Nanobody edits at the edge of a bacterial toxin's contact strands

An arginine stood on a strand of the target, a toxin from the Terrabacteria group, with a glutamate and a histidine close by and a hydrophobic patch alongside. A nanobody was modelled against this site and edited. All structures and binding effects described here were computed, and none was measured.

Target sequence: MTHWHLETSPQFDKTARKLDQQTLHRVRAHLDQVCELEDPRTRGKGLTGKLAGYWRYRIGDYRVIVEIRDHALVIIAITIGHRSGVY

Starting nanobody sequence: EVQLVESGGRLVRTGGSLRLSCAASGLTSSTGYSSWFRQAPGKEREVVADIFWSDGYAWHADFVKGRFTISRDNAKNTVYLQMNSLKPEDTAVYYCARTTYSGDRSKRHWGQGTQVTVSS

The predicted pose of the binder on its target:
């Protein structure tokens, strides 16, 4: 069974601390589920342009940008933002 | 300004051991991850090992597993690569890299490299 190690960035953590408890639980639960997939990309969207190679997950009104390091089996949650504030 | 300075590369005999160090300056965060890469003449640069600063989670490439160990010292802001059972195939310039998280992406910083030469 493949298990991915989840790393979070300081900016992700800073935003996560400001979320209400229910929203934070949903975000963490989604990322934990992604970490149990053989291919975490199946539940995300590949980004293009300057973010080519990065992936995005949608959890309600929030977007999480991740880096996936296949060889190390690590997913890095780099940023989380509300869709109205990210655009 | 982030600066990485590798040290410890030298000539050693097959079967020997060597410890590489990578001291960082200009960093104010204990997050991100450090890597060792190597590049042999005529080959592409390849990742040898990663270590994450938050929790010390480490990964090693299969071609060095059991022989090389990456580690970190948070107090000294330094990453190490312990290299045991060295082979001539390990001859390369070894580079440390530090990846930090900036905005919505990662940013990687490189050292200048240190030469490791393994003689038969």
């Amino acid at each position: 069974m493949t298990h991915w190690h989840l790393e979070t960035s300081p900016q992700f953590d800073k935003t996560a601390r400001k979320l209400d408890q229910q929203t934070l639980h949903r975000v963490r639960a989604h990322l934990d589920q992604v970490c149990e997939l053989e291919d975490p990309r199946t539940r995300g969207k590949g980004l293009t342009g300057k973010l080519a190679g990065y992936w995005r997950y949608r959890i309600g009104d929030y977007r999480v940008i991740v880096e996936i390091r296949d060889h190390a089996l690590v997913i890095i949650a780099i940023t989380i933002g509300h869709r109205s504030g990210v655009y | 300004e982030v600066q990485l300075v590798e040290s410890g590369g030298r000539l050693v005999r097959t079967g020997g051991s060597l410890r590489l160090s990578c001291a960082a300056s200009g960093l104010t965060s204990s997050t991100g991850y450090s890597s060792w890469f190597r590049q042999a003449p005529g080959k592409e640069r390849e990742v040898v090992a990663d270590i994450f600063w938050s929790d010390g989670y480490a990964w090693h490439a299969d071609f060095v597993k059991g022989r090389f160990t990456i580690s970190r010292d948070n107090a000294k802001n330094t990453v190490y690569l312990q290299m045991n059972s060295l082979k001539p195939e390990d001859t390369a310039v070894y580079y440390c890299a530090r990846t930090t998280y900036s905005g919505d992406r990662s940013k990687r910083h490189w050292g200048q490299g240190t030469q490791v030469t393994v003689s038969s």

That arginine was R69, and its neighbours were E67 and H71. Numbering is sequential along each chain and follows no antibody scheme. Each mutant was made from and compared with the baseline, the best design up to that point.

The first mutant combined Y33→F and S35→I in CDR1. Y33 had hydrogen-bonded to target E67 and R69 and rested against R69 and I76, while S35 only grazed R69. Predicted affinity decreased sharply, and no reliable pose emerged, leaving the two edits' effects unresolved.

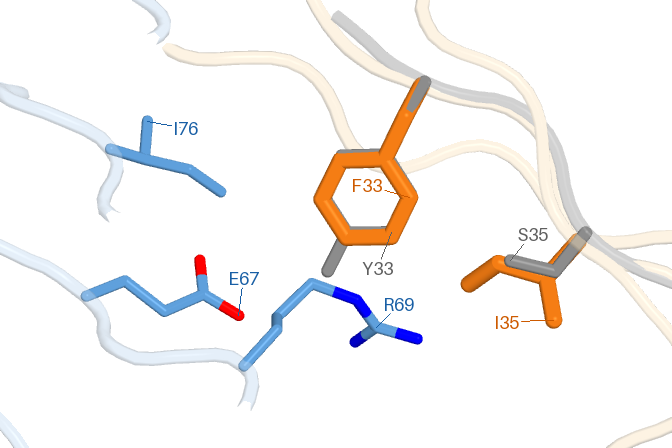
Y33→F and S35→I, laid onto the earlier pose near target E67, R69 and I76, with old side chains gray, new ones orange and target residues blue. Throughout, dashed lines are the polar contacts of just the one model drawn; some don't hold up in repeat predictions, and the text doesn't count them.

Next came T31→S in CDR1 with R108→E in CDR3. T31 had touched target P10, and R108 had sat near the like-charged target R69. Predicted affinity increased, and this mutant became the baseline. S31 still touched P10, and E108 found no steady partner. Binder S35 and S106 gained hydrogen bonds to target R69 and Y54, respectively, while binder Y101 lost one to target E7. Relief of charge repulsion was a plausible cause, though neither edit was tested alone.

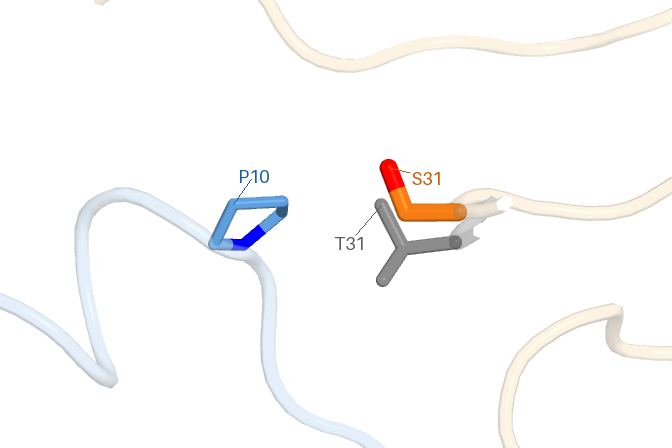
T31→S beside target P10.

Y33→H was paired with D104→M, replacing the tyrosine bonded to target E67 and R69 and a CDR3 aspartate lying against target L51. The result was a large decrease in predicted affinity. The complex could not be modelled with confidence, and either edit could have been responsible.

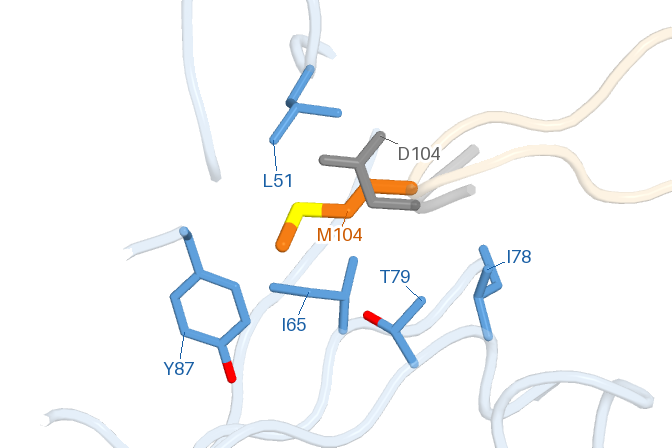
D104→M among target L51, I65, I78 and T79.

Y101→R changed a CDR3 ring that lay across target S9, I76 and I78. Predicted affinity decreased steeply. No dependable pose remained, but a charged, flexible side chain was probably a poor match for the two isoleucines.

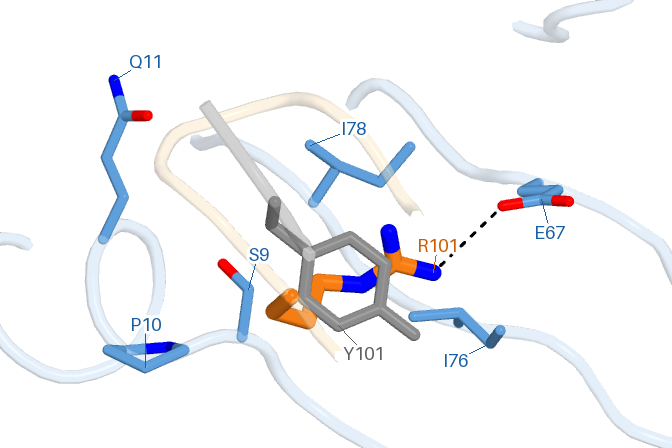
Y101→R near target S9, I76 and I78.

In CDR2, Y57→I replaced a tyrosine resting on target H5 and V74. This brought a large decrease in predicted affinity and left the binder's placement uncertain. Hydrophobicity alone apparently could not substitute for the reach and flat face of the ring.

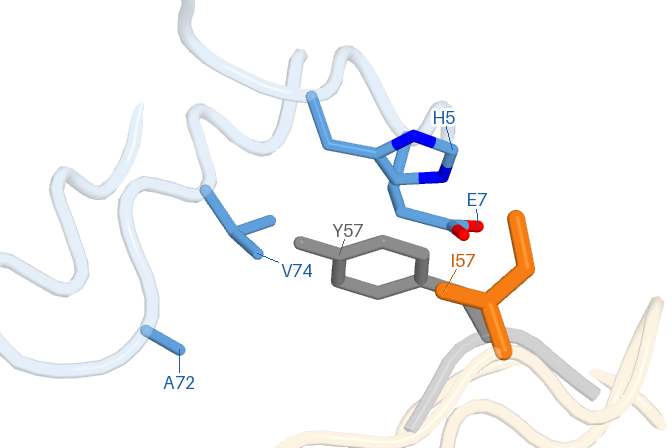
Y57→I, laid onto the earlier pose, with target H5, E7, A72 and V74.

Y33→F was then made alone, removing the hydroxyl that bonded to target E67 and R69. Predicted affinity was essentially unchanged, and the baseline kept its tyrosine. F33 lost both hydrogen bonds but still covered target R69 and I76, suggesting that the ring mattered more than the hydroxyl. The first mutant's decline therefore probably involved S35→I.

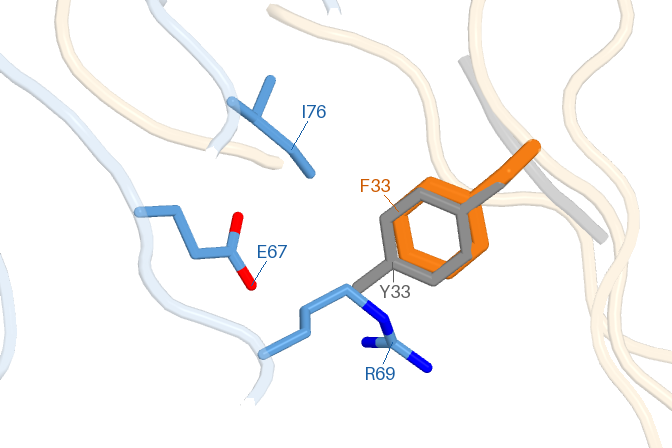
Y33→F against target E67, R69 and I76.

Another mutant joined Y33→M, at the ring covering target R69 and I76, to D55→E in CDR2. D55 had hydrogen-bonded to target H5 while sitting near the like-charged E7. Predicted affinity decreased. M33 kept only its packing against R69, and E55 lost the H5 bond without escaping E7, so both edits offered a possible explanation.

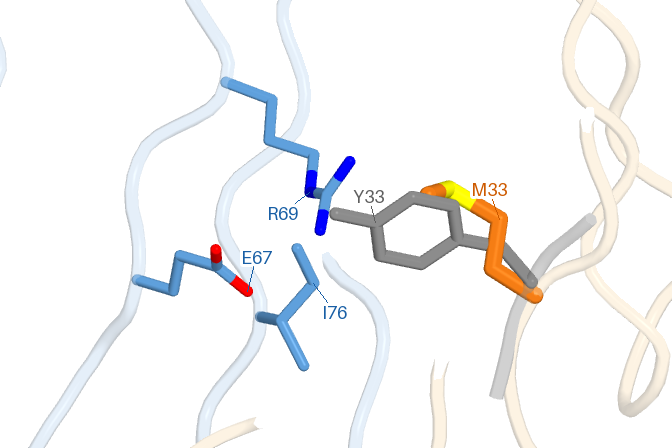
Y33→M with target E67, R69 and I76.

F52→W and D104→T were made together. F52, in CDR2, had contacted target E7, V74 and I76, and D104 had touched target L51. The pair decreased predicted affinity. W52 exchanged I76 for target R69 and A72, and T104 left L51 for target T79. Binder Y101 also replaced Y33 as a hydrogen-bond partner of target E67, suggesting a less favorable seating of the loops.

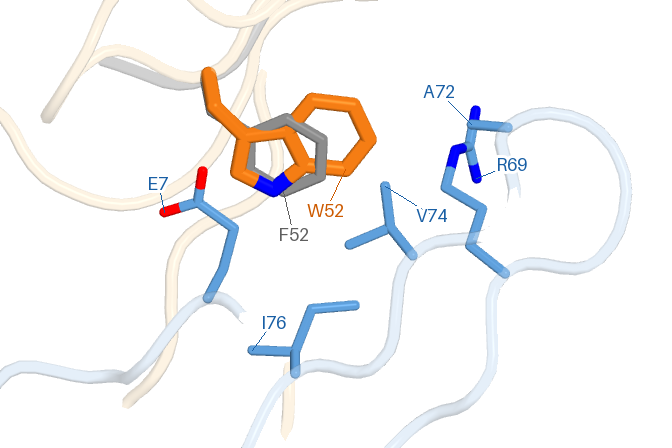
F52→W among target E7, R69, A72, V74 and I76.

D50→E lengthened a CDR2 acid that formed a salt bridge with target R69 and a hydrogen bond with H71. Predicted affinity increased, and the edit joined S31 and E108 in the baseline. E50 kept the same partners, while binder S35 and S106 lost their added hydrogen bonds and Y101 left target I78. The contacts did not explain the gain, though the longer side chain may have reached R69 with less strain.

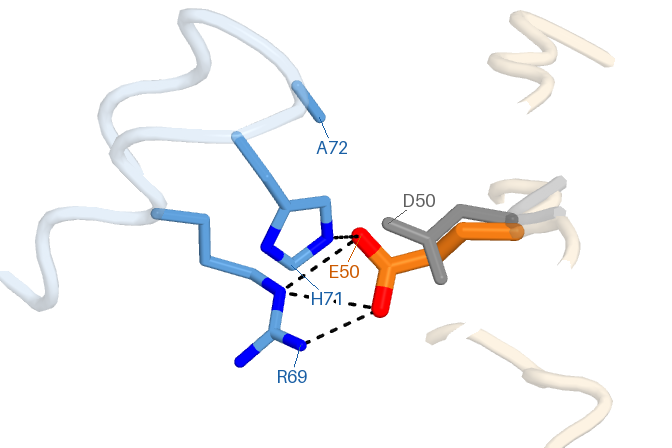
D50→E beside target R69, H71 and A72.

Y101→F took the hydroxyl off the ring lying against target S9 and I76. A decrease in predicted affinity followed. F101 kept both contacts, so the cause was unclear, but the position seemed to prefer a ring with a polar tip.

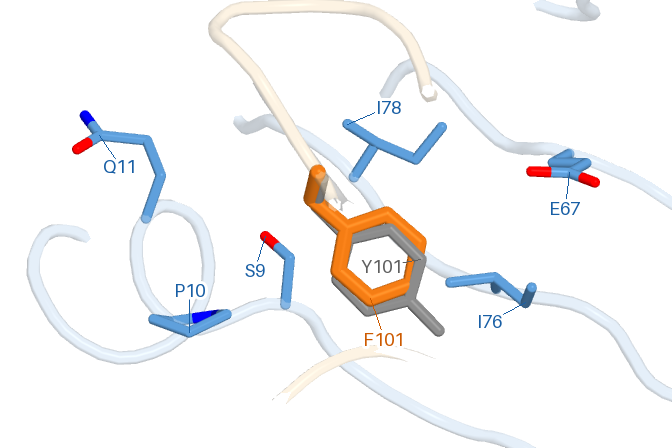
Y101→F near target S9, E67, I76 and I78.

D104→T, on its own, altered the residue touching target L51. Predicted affinity decreased greatly. T104 again moved to target T79, and target E67 again traded binder Y33 for Y101. Binder E50 and R105 also lost packing against target R69 and Y54, respectively. The branched threonine may have reshaped CDR3, with effects across the interface.

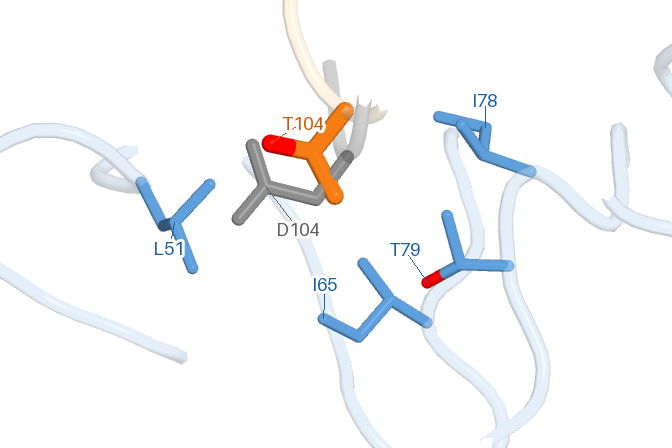
D104→T with target L51, I65, I78 and T79.

The reversion E50→D, at the acid bridging to target R69, came with Y57→S, at the ring on target H5 and V74. Predicted affinity decreased sharply, with no trustworthy pose. Because D50 had supported a defined interface earlier, losing the ring was the likelier main cause.

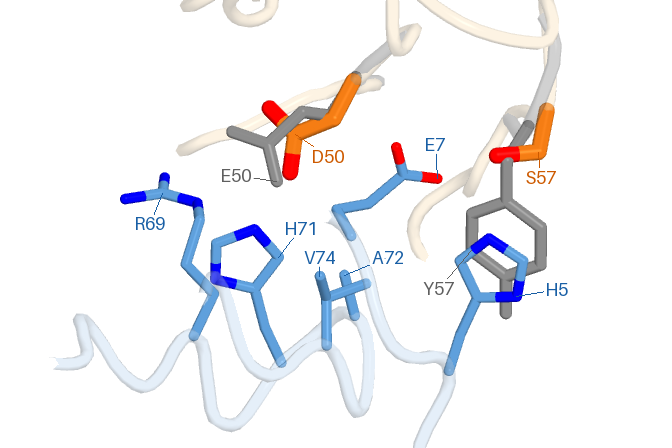
E50→D and Y57→S, laid onto the earlier pose, near target H5, R69, H71 and V74.

D55→S removed the carboxylate that bonded to target H5 and lay close to E7. Predicted affinity decreased. S55 bonded to E7 instead of H5, while binder S54 lost its own E7 bond and binder S106 lost its bond to target E67. These losses apparently outweighed any relief of repulsion.

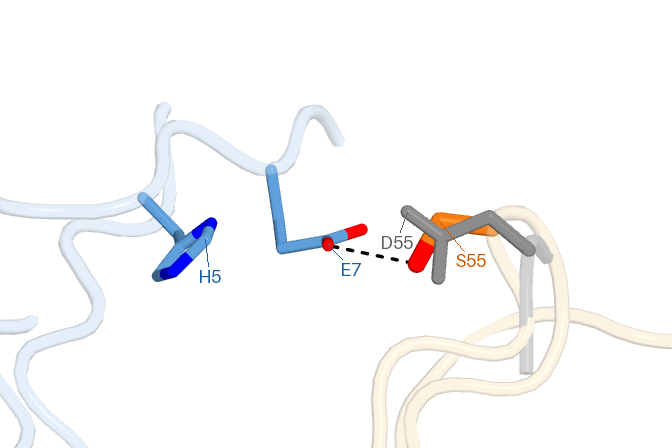
D55→S beside target H5 and E7.

F52→W and D104→T were also combined on the E50 baseline, where F52 met target E7, V74 and I76 and D104 met L51. Here the decrease in predicted affinity was large. W52 retained the old partners, while T104 touched target T79 and made a backbone hydrogen bond to Y54. Binder Y33 lost its bond to target E67 and its contact with I76. D104→T alone had been very costly, so the tryptophan's share remained uncertain.

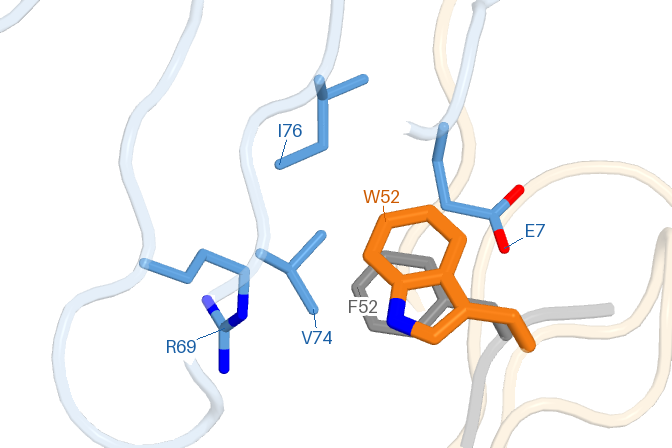
F52→W with target E7, R69, V74 and I76.

Y57→Q and D104→I replaced the ring on target H5 and V74 and the aspartate on target L51. Predicted affinity decreased heavily. No reliable contacts could be read, although the result agreed with the single edits at both positions.

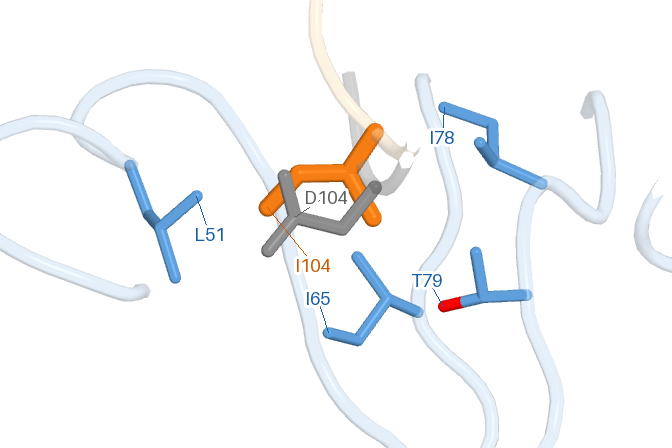
D104→I near target L51, I65, I78 and T79.

Y33→N and Y57→R exchanged two tyrosines, one against target E67, R69 and I76 and the other against H5 and V74. Again predicted affinity decreased by a wide margin, and the model gave no settled pose. Losing both rings probably removed too much packing surface.

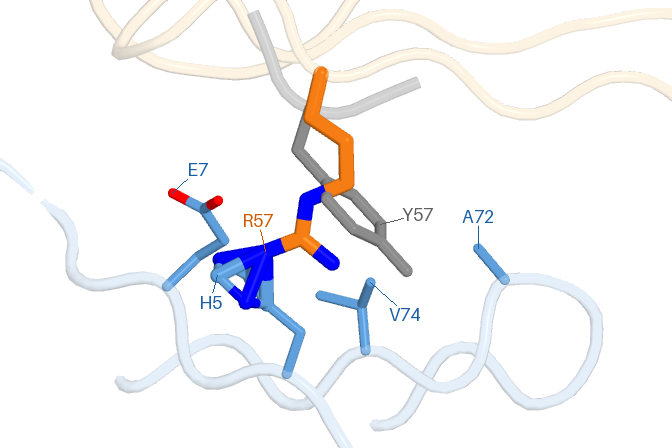
Y57→R with target H5, E7, A72 and V74.

D55→Y put a ring in place of the acid bonded to target H5. A large decrease in predicted affinity resulted. Y55 lay against target E7 and made a backbone hydrogen bond to it, but the H5 bond vanished, as did the bond from binder S106 to target E67. Every replacement of D55 had lost the H5 bond, and added bulk probably compounded that loss here.

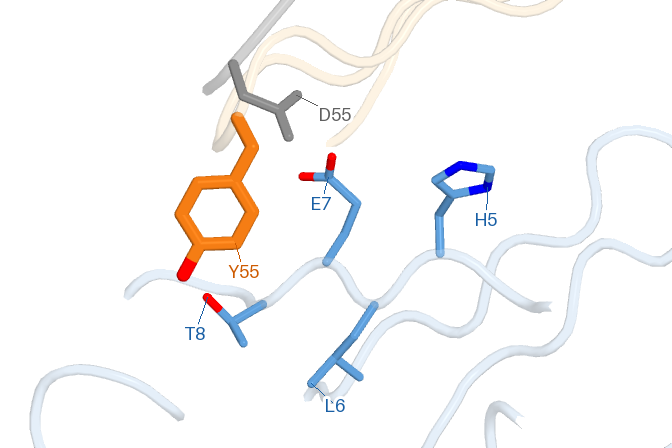
D55→Y beside target H5, L6, E7 and T8.

The best design overall carried T31→S, D50→E and R108→E. Its predicted affinity was far above that of the start, and its interface was modelled with confidence.

Final nanobody sequence: EVQLVESGGRLVRTGGSLRLSCAASGLTSSSGYSSWFRQAPGKEREVVAEIFWSDGYAWHADFVKGRFTISRDNAKNTVYLQMNSLKPEDTAVYYCARTTYSGDRSKEHWGQGTQVTVSS

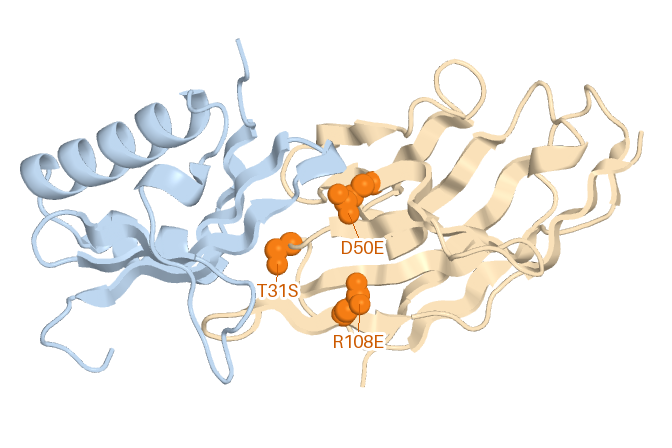
The whole final complex, with the target pale blue, the binder pale orange and side chains that differ from the start as orange spheres.

Around target R69, the predictions favored an acid at binder position 50, glutamate over aspartate, and a tyrosine or phenylalanine at 33. They also favored glutamate over arginine at 108, tested only alongside S31. Over target V74, I76 and their neighbours, the preferred binder residues were the aromatics F52, Y57 and Y101, the last with its hydroxyl intact. Aspartate remained the best choice at binder 55, facing target H5, and at 104, beside target L51. The edits to avoid, on these predictions, were removing the rings at 57 or 101, replacing either aspartate, and probably placing a branched hydrophobic residue at 35.